# Fitting a helical minibinder to a CYTH domain

The starting design is a 64-residue minibinder that lays two helices across the strands and neighboring loops of its target, a CYTH domain-containing protein from Oscillospiraceae.

Target sequence, which may be one domain of the protein: MKETEYKFLVDRKKFYEIMQLIKDRYTDAEYKDVIQINYYYDTDDNYLLSNHTTLRARQTENSLRLELKESQQLTGNDYSTANETCMDIERLKSDITLESGKFAWIPFSLQGELITHRTSIRPSDSLSIDFDVNFYLGKCDYEIEMEFKDMAEKGTKVLVDKLELMQYINTVGGKARRFFLYKAETL

Starting design: MSEAMRLIDRMEELTEAKQEASRRPPGLSAAERQAFEDLFRELPRRLREALERERRRRERARRR

On the binder's first helix, Met5, Ile8 and Met11 cover a largely nonpolar patch around target Ile35, His117 and Phe135, while Glu12 forms a salt bridge with target Arg12. The second helix sets Leu47 and Leu51 against target Ile35, Ile37 and Ile115, then runs past the target's Glu61–Asn62 loop.

All structures and outcomes here are computed rather than measured, with each substitution's effect inferred from how a predicted interface is rated. Each mutant is built on the best design so far and compared with it.

## The first helix and the Phe135 patch

What does Thr15Met + Arg48Val do? Thr15 rests against target Lys139 and Cys140, while Arg48 lies on target Ile37 and Tyr39 and forms a salt bridge with target Glu113. The mutant ranks about the same, so the starting design stays. Met15 keeps the same partners, and Val48 retains only target Ile37. Either the salt bridge matters little or the substitutions offset each other.

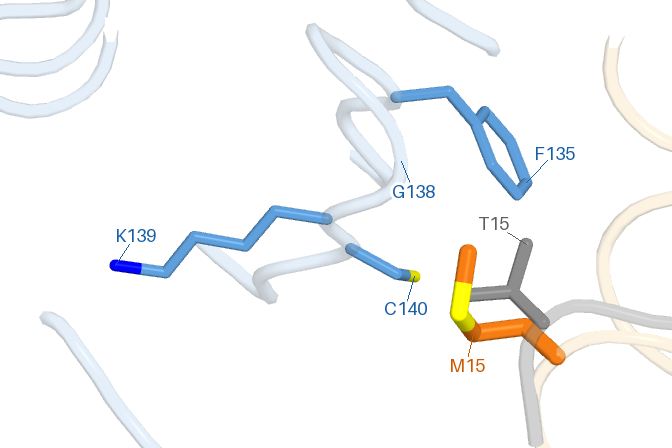
Thr15Met beside target Lys139 and Cys140, with the old side chain in gray, the new one in orange and target residues in blue. In every panel, a dashed line is a polar contact in that particular model; the discussion ignores those that don't recur across predictions.

How about Ile8Met + Thr15Tyr? Ile8 touches target Ile35, His117 and Phe135, and Thr15 sits on target Lys139 and Cys140. This pair is predicted to improve binding and becomes the best design so far. Met8 keeps the old contacts and adds target Ile115, Thr116 and Val133, while Tyr15 keeps threonine's partners. Phe40 also comes to rest on target Phe135. Flexible, unbranched methionine may spread across the strands better than isoleucine, though the gain cannot be assigned to either substitution alone.

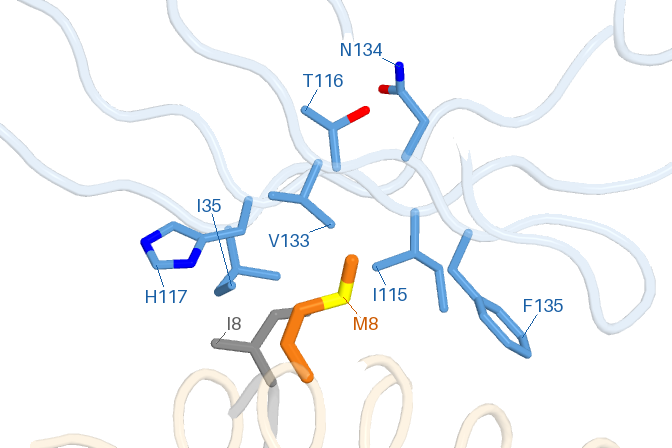
Ile8Met among target Ile35, Ile115, Thr116, His117, Val133 and Phe135.

What comes of Met8Tyr + Met11Val? Met8 spans the patch from target Ile35 to Phe135, and Met11 leans on that same phenylalanine. The mutant ranks far worse, and the binder adopts a different pose. Tyr8 hydrogen bonds to target His117 but loses target Ile35, Ile115 and Thr116, while Val11 still reaches target Phe135. A rigid ring may not fit where methionine did, although the shorter valine could also contribute.

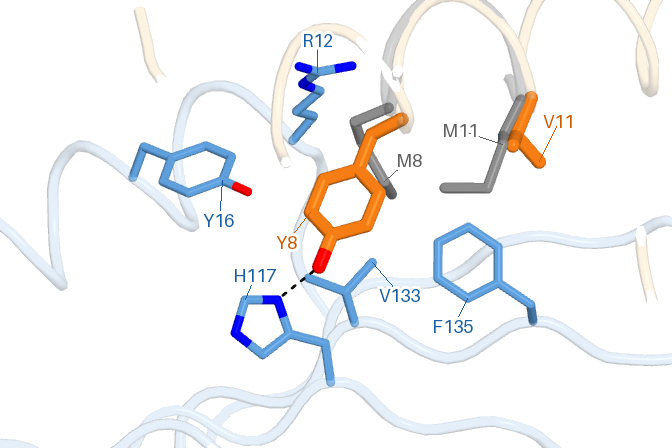
Met8Tyr + Met11Val near target His117, Val133 and Phe135, with the old binder laid onto the new pose.

How does Phe40Trp + Arg58Phe fare? Phe40 lies against target Phe135 and Gly138, while Arg58 makes a salt bridge with target Glu61 and a hydrogen bond to target Asn62. The combination is computed to be unfavorable. Trp40 keeps its neighbors, Phe58 merely rests on target Asn62, and both Met8 and Glu12 lose touch with target Val133. The bulkier ring at position 40 may nudge the first helix, but this pair cannot separate that from the lost polar contacts.

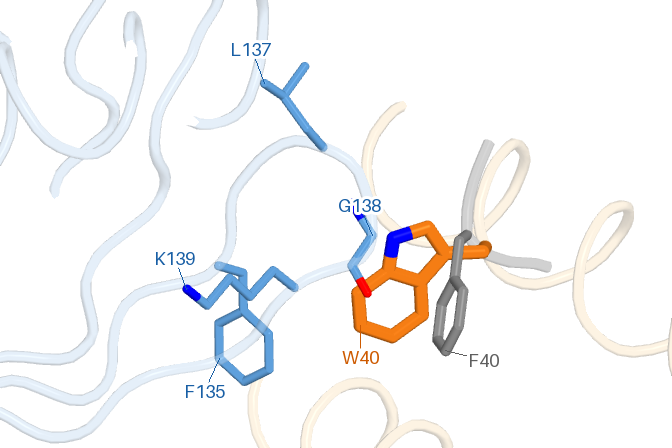
Phe40Trp next to target Phe135, Leu137, Gly138 and Lys139.

And Phe40Tyr alone, which adds just a hydroxyl to the ring lying on target Phe135 and Gly138? It is predicted to impair binding severely. Tyr40 touches both residues too, but Pro44 moves from target Phe135 to Ile115, and Met8 and Glu12 again leave target Val133. The site may have little room for anything beyond phenylalanine, though these modest shifts do not explain so large a drop.

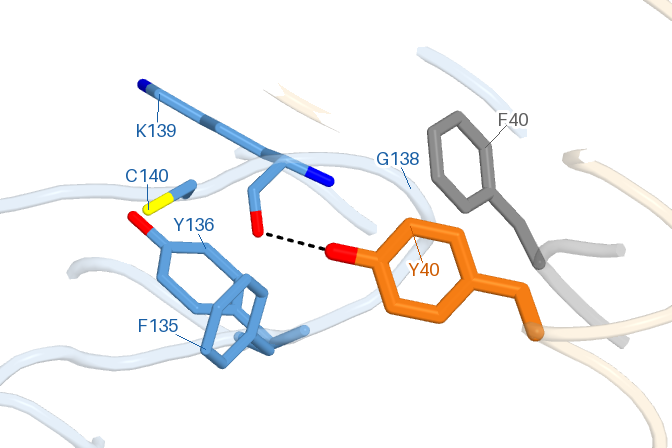
Phe40Tyr with target Phe135, Tyr136 and Gly138.

What happens with Met8Leu + Asp9Thr? Met8 has its broad footprint on the strands, whereas Asp9 only grazes target His117. This mutant ranks worse. Leu8 reaches just target Ile35, His117 and Phe135, as the original isoleucine did, and Thr9 makes no lasting contact. That retreat suggests that methionine's reach matters as well as its nonpolar character, though an effect of Thr9 is not excluded.

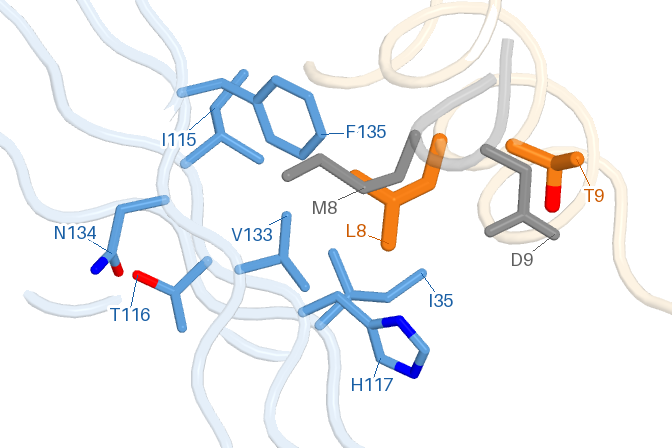
Met8Leu + Asp9Thr with target Ile35, Ile115, His117, Val133 and Phe135.

## The polar edges around Glu61 and Arg12

What does reversing a charge with Arg58Glu do? Arg58 pairs with target Glu61 and hydrogen bonds to target Asn62. Predicted binding is essentially unchanged, and the substitution is not kept. Glu58 simply lies against target Asn62, while Arg55 gains a backbone hydrogen bond with target Glu61. The salt bridge seems dispensable, perhaps because water competes for charges at this edge. That casts suspicion on Trp40 in the earlier pair.

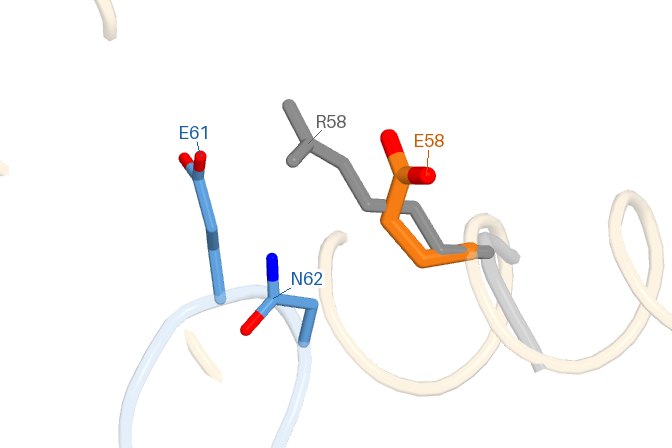
Arg58Glu beside target Glu61 and Asn62.

How does the interface respond to Glu12Trp? Besides its salt bridge with target Arg12, Glu12 hydrogen bonds to target Tyr16 and Tyr142 and touches target Val133. The substitution is predicted to diminish binding. Trp12 leans on target Arg12 and Phe135 but makes none of those polar bonds. Extra surface apparently cannot replace a carboxylate that satisfies an arginine and two tyrosines.

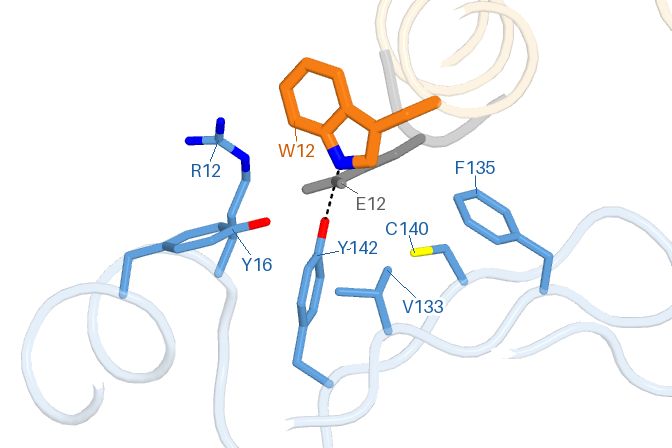
Glu12Trp among target Arg12, Tyr16, Phe135 and Tyr142.

Where does Tyr15Gln + Glu52Leu land? Tyr15 covers target Lys139 and Cys140, and Glu52 accepts a hydrogen bond from target Gln59. The pair is computed to be strongly unfavorable. Gln15 holds on to target Cys140 only, Leu52 scarcely reaches target Gln59, and Glu16 loses its hydrogen bond to target Tyr142. Losing the ring's contact with the lysine is a plausible cause, as are the missing hydrogen bonds.

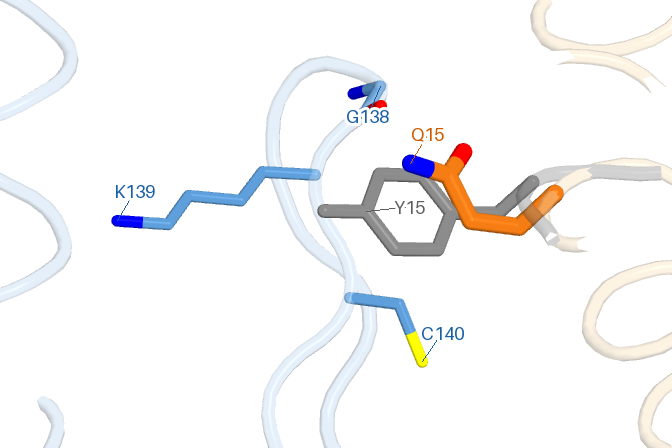
Tyr15Gln by target Gly138, Lys139 and Cys140.

What about Glu12Leu, which puts a similarly sized side chain where glutamate bonds to target Arg12, Tyr16 and Tyr142? It ranks worse than the best design so far. Leu12 touches only target Val133, and Glu16 comes away from target Arg12. Since both a medium and a large uncharged replacement fall short, the likely cause is the loss of the polar network.

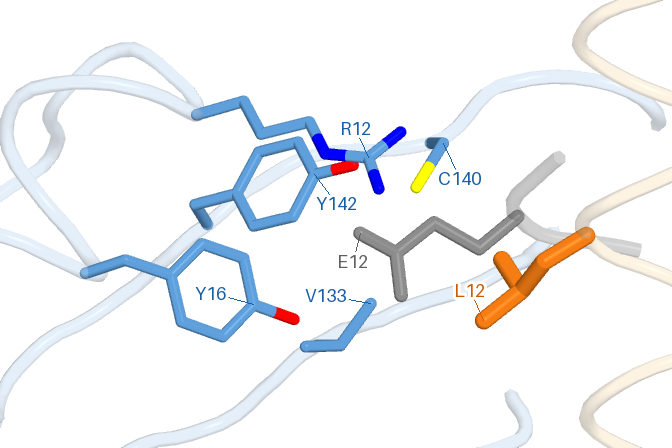
Glu12Leu with target Arg12, Tyr16, Val133 and Tyr142.

Does Ala4Glu make a difference? Ala4 sits against target Ile35. The change is computed to be roughly neutral, and alanine stays. Glu4 keeps that contact, although both it and Glu54 now lie close to the like charge of target Glu61. Their carboxylates may be exposed enough for water to soften the repulsion.

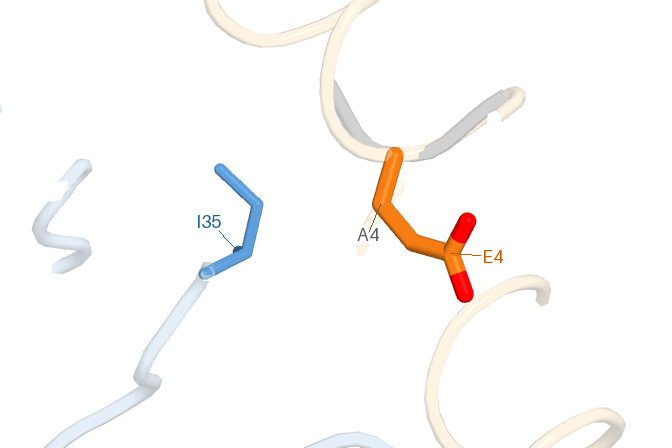
Ala4Glu against target Ile35.

What follows from Arg58Val + Arg63His? Arg58 bonds to target Glu61 and Asn62, while Arg63 has no regular partner on the target. The ranking hardly moves, and neither substitution is carried forward. Val58 touches target Asn62, His63 stays clear, and Arg55 again gains a backbone hydrogen bond with target Glu61. This is further evidence that position 58 can do without a positive charge.

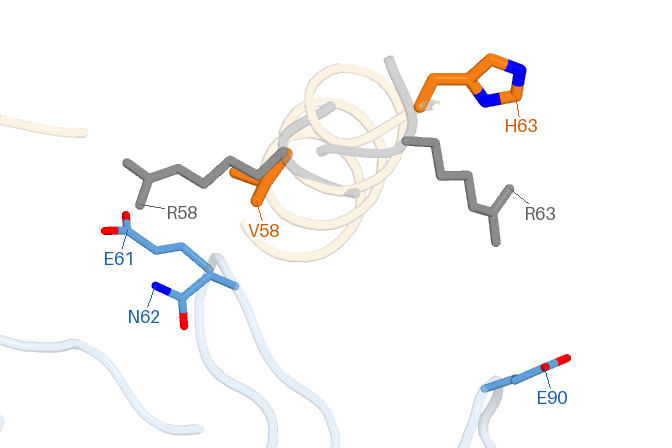
Arg58Val + Arg63His with target Glu61, Asn62 and Glu90.

## The isoleucines along the strands

What is the effect of Leu47Tyr + Glu59Met? Leu47 nestles among target Ile35, Ile37 and Ile115, while Glu59 makes no consistent contact. Together they are predicted to impair binding. Tyr47 keeps those isoleucines and adds a hydrogen bond to the backbone of target Gln36, but Ala4 and Met8 both lose target Ile35. Met59 remains off the interface, so crowding by the ring is the likelier explanation, though it is not tested alone.

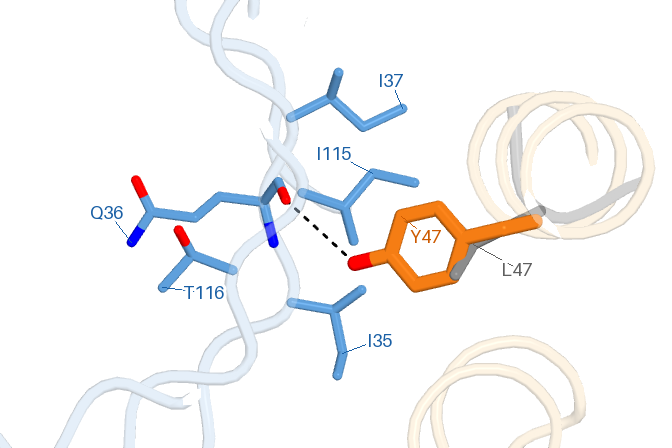
Leu47Tyr among target Ile35, Gln36, Ile37 and Ile115.

How does Leu51Tyr play out, one helical turn along? Leu51 touches target Ile35, Ile37, Gln59, Thr60 and Glu61. The mutant ranks worse. Tyr51 hydrogen bonds to the backbone of target Ile35 and stays on target Thr60 and Glu61, but gives up the nonpolar packing against the isoleucines. A new hydrogen bond seems a poor trade for leucine's close fit.

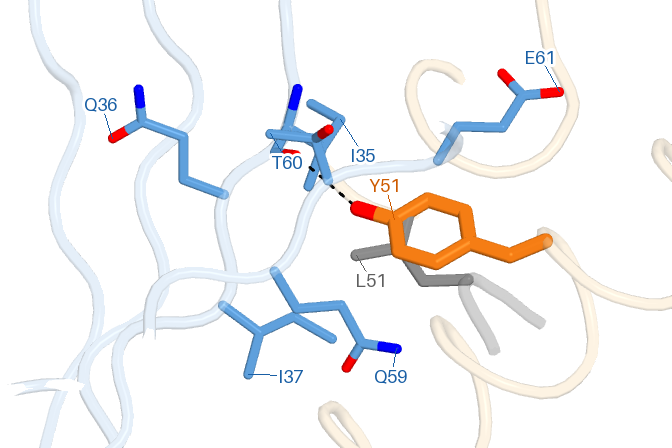
Leu51Tyr near target Ile35, Ile37, Gln59, Thr60 and Glu61.

What if Leu47Ile simply moves a branch in the side chain that meets target Ile35, Ile37 and Ile115? Predicted binding stays about level, and leucine is retained. Ile47 touches only target Ile115, while Met5 picks up target Val34. Taken with the tyrosine mutant, this suggests that staying compact and nonpolar here matters more than reaching every neighbor.

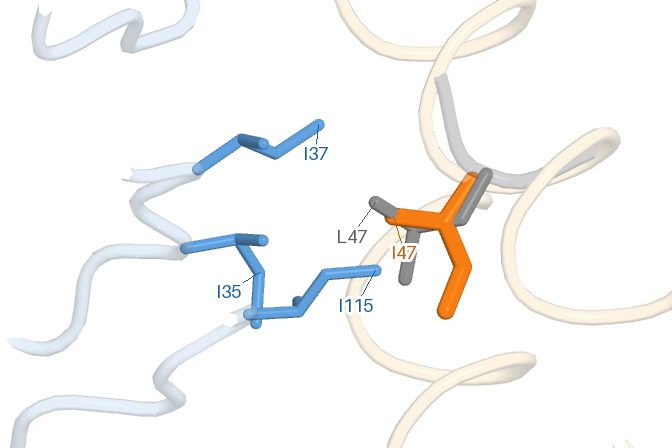
Leu47Ile with target Ile35, Ile37 and Ile115.

How does Met5Phe + Glu52Arg compare? Met5 lies on target Asp33 and Ile35, and Glu52 hydrogen bonds to target Gln59. The mutant ranks alongside the best design so far without replacing it. Phe5 adds target Val34 and His117, while Arg52 only brushes target Gln59. A gain may be canceling a loss. Alternatively, the hydrogen bond matters little, which would point to position 15 as the trouble in Tyr15Gln + Glu52Leu.

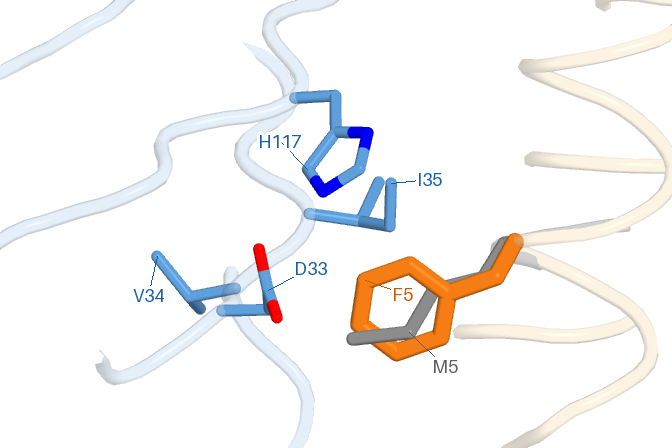
Met5Phe beside target Asp33, Val34, Ile35 and His117.

## From Phe135 across to the Glu61 loop

What does Met11Leu change, where methionine leans on target Phe135? It is predicted to boost binding, and the mutant becomes the best design so far. Leu11 touches the same ring, while Met8 trades target His117 for Asn134. The contacts alone do not explain the gain. Leucine favors helices and has less flexibility to lose than methionine, so it may make a steadier partner for the ring.

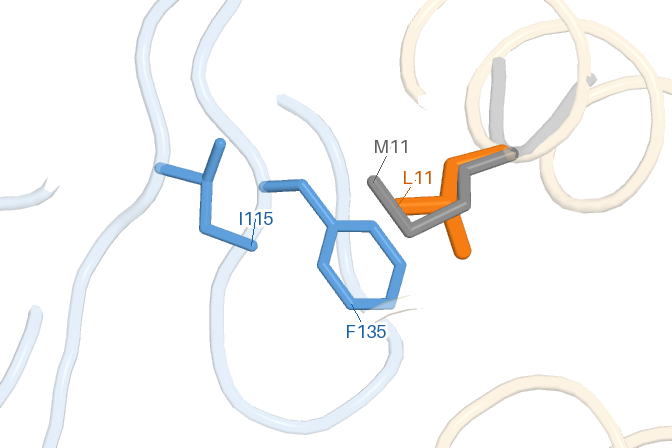
Met11Leu next to target Ile115 and Phe135.

And what of Asp9Pro + Arg55Ser? Asp9 skims target His117, while Arg55 stretches along target Glu61, Ser63 and Leu64 and hydrogen bonds to the backbone of target Glu90. The pair is predicted to diminish binding sharply. Ser55 hydrogen bonds to target Gln59 and keeps only target Glu61 of the old partners. Pro9 has no stable contact, and neighboring Met8 loses target Thr116, Asn134 and Phe135. Proline lacks the backbone hydrogen a helix needs and may distort this one, but the loss of arginine's reach could matter too.

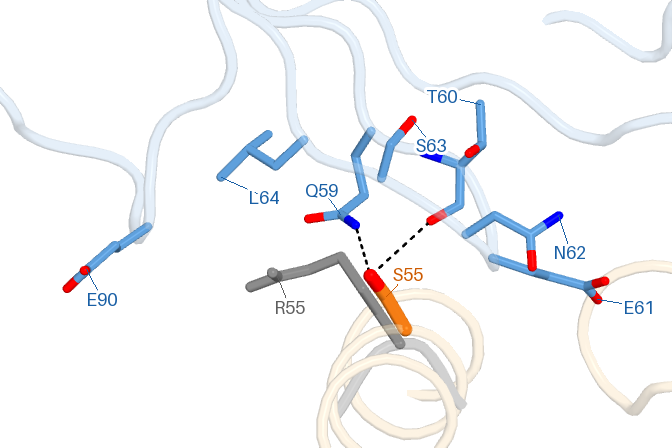
Arg55Ser among target Gln59, Glu61, Ser63, Leu64 and Glu90.

## The whole interface

The best design overall carries Ile8Met + Met11Leu + Thr15Tyr. It ranks far better than the starting design, and its interface is predicted with confidence.

Its sequence: MSEAMRLMDRLEELYEAKQEASRRPPGLSAAERQAFEDLFRELPRRLREALERERRRRERARRR

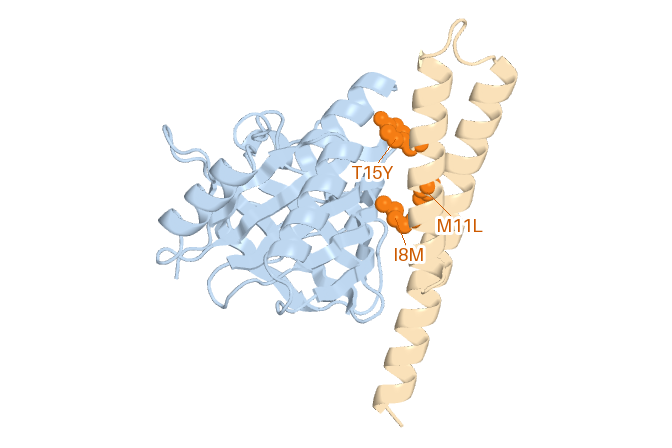
The whole final complex, with the target in pale blue, the binder in pale orange and the side chains that differ from the start as orange spheres.

Against this target, the predictions favor a closely fitted nonpolar center. That means a long, flexible methionine at position 8 to spread over the strands, leucine at 11 and phenylalanine at 40 on target Phe135, and compact aliphatic side chains at 47 and 51 on the target's isoleucines. Beside that center, they favor glutamate at 12 to engage target Arg12 and the nearby tyrosines. Tyrosine at 15 over target Lys139 and arginine at 55 along the target's Glu61 loop also look worth keeping, though the evidence for them, as for Met8, comes from paired substitutions.

Positions 4, 58 and 63 appear more forgiving. The predictions argue against enlarging Phe40, making position 12 nonpolar or putting tyrosine at 51, and less directly against tyrosine at 8 or 47 and proline within the first helix. At positions 8, 47 and 51, tyrosine gains a hydrogen bond each time, yet the designs that keep the nonpolar fit rank better.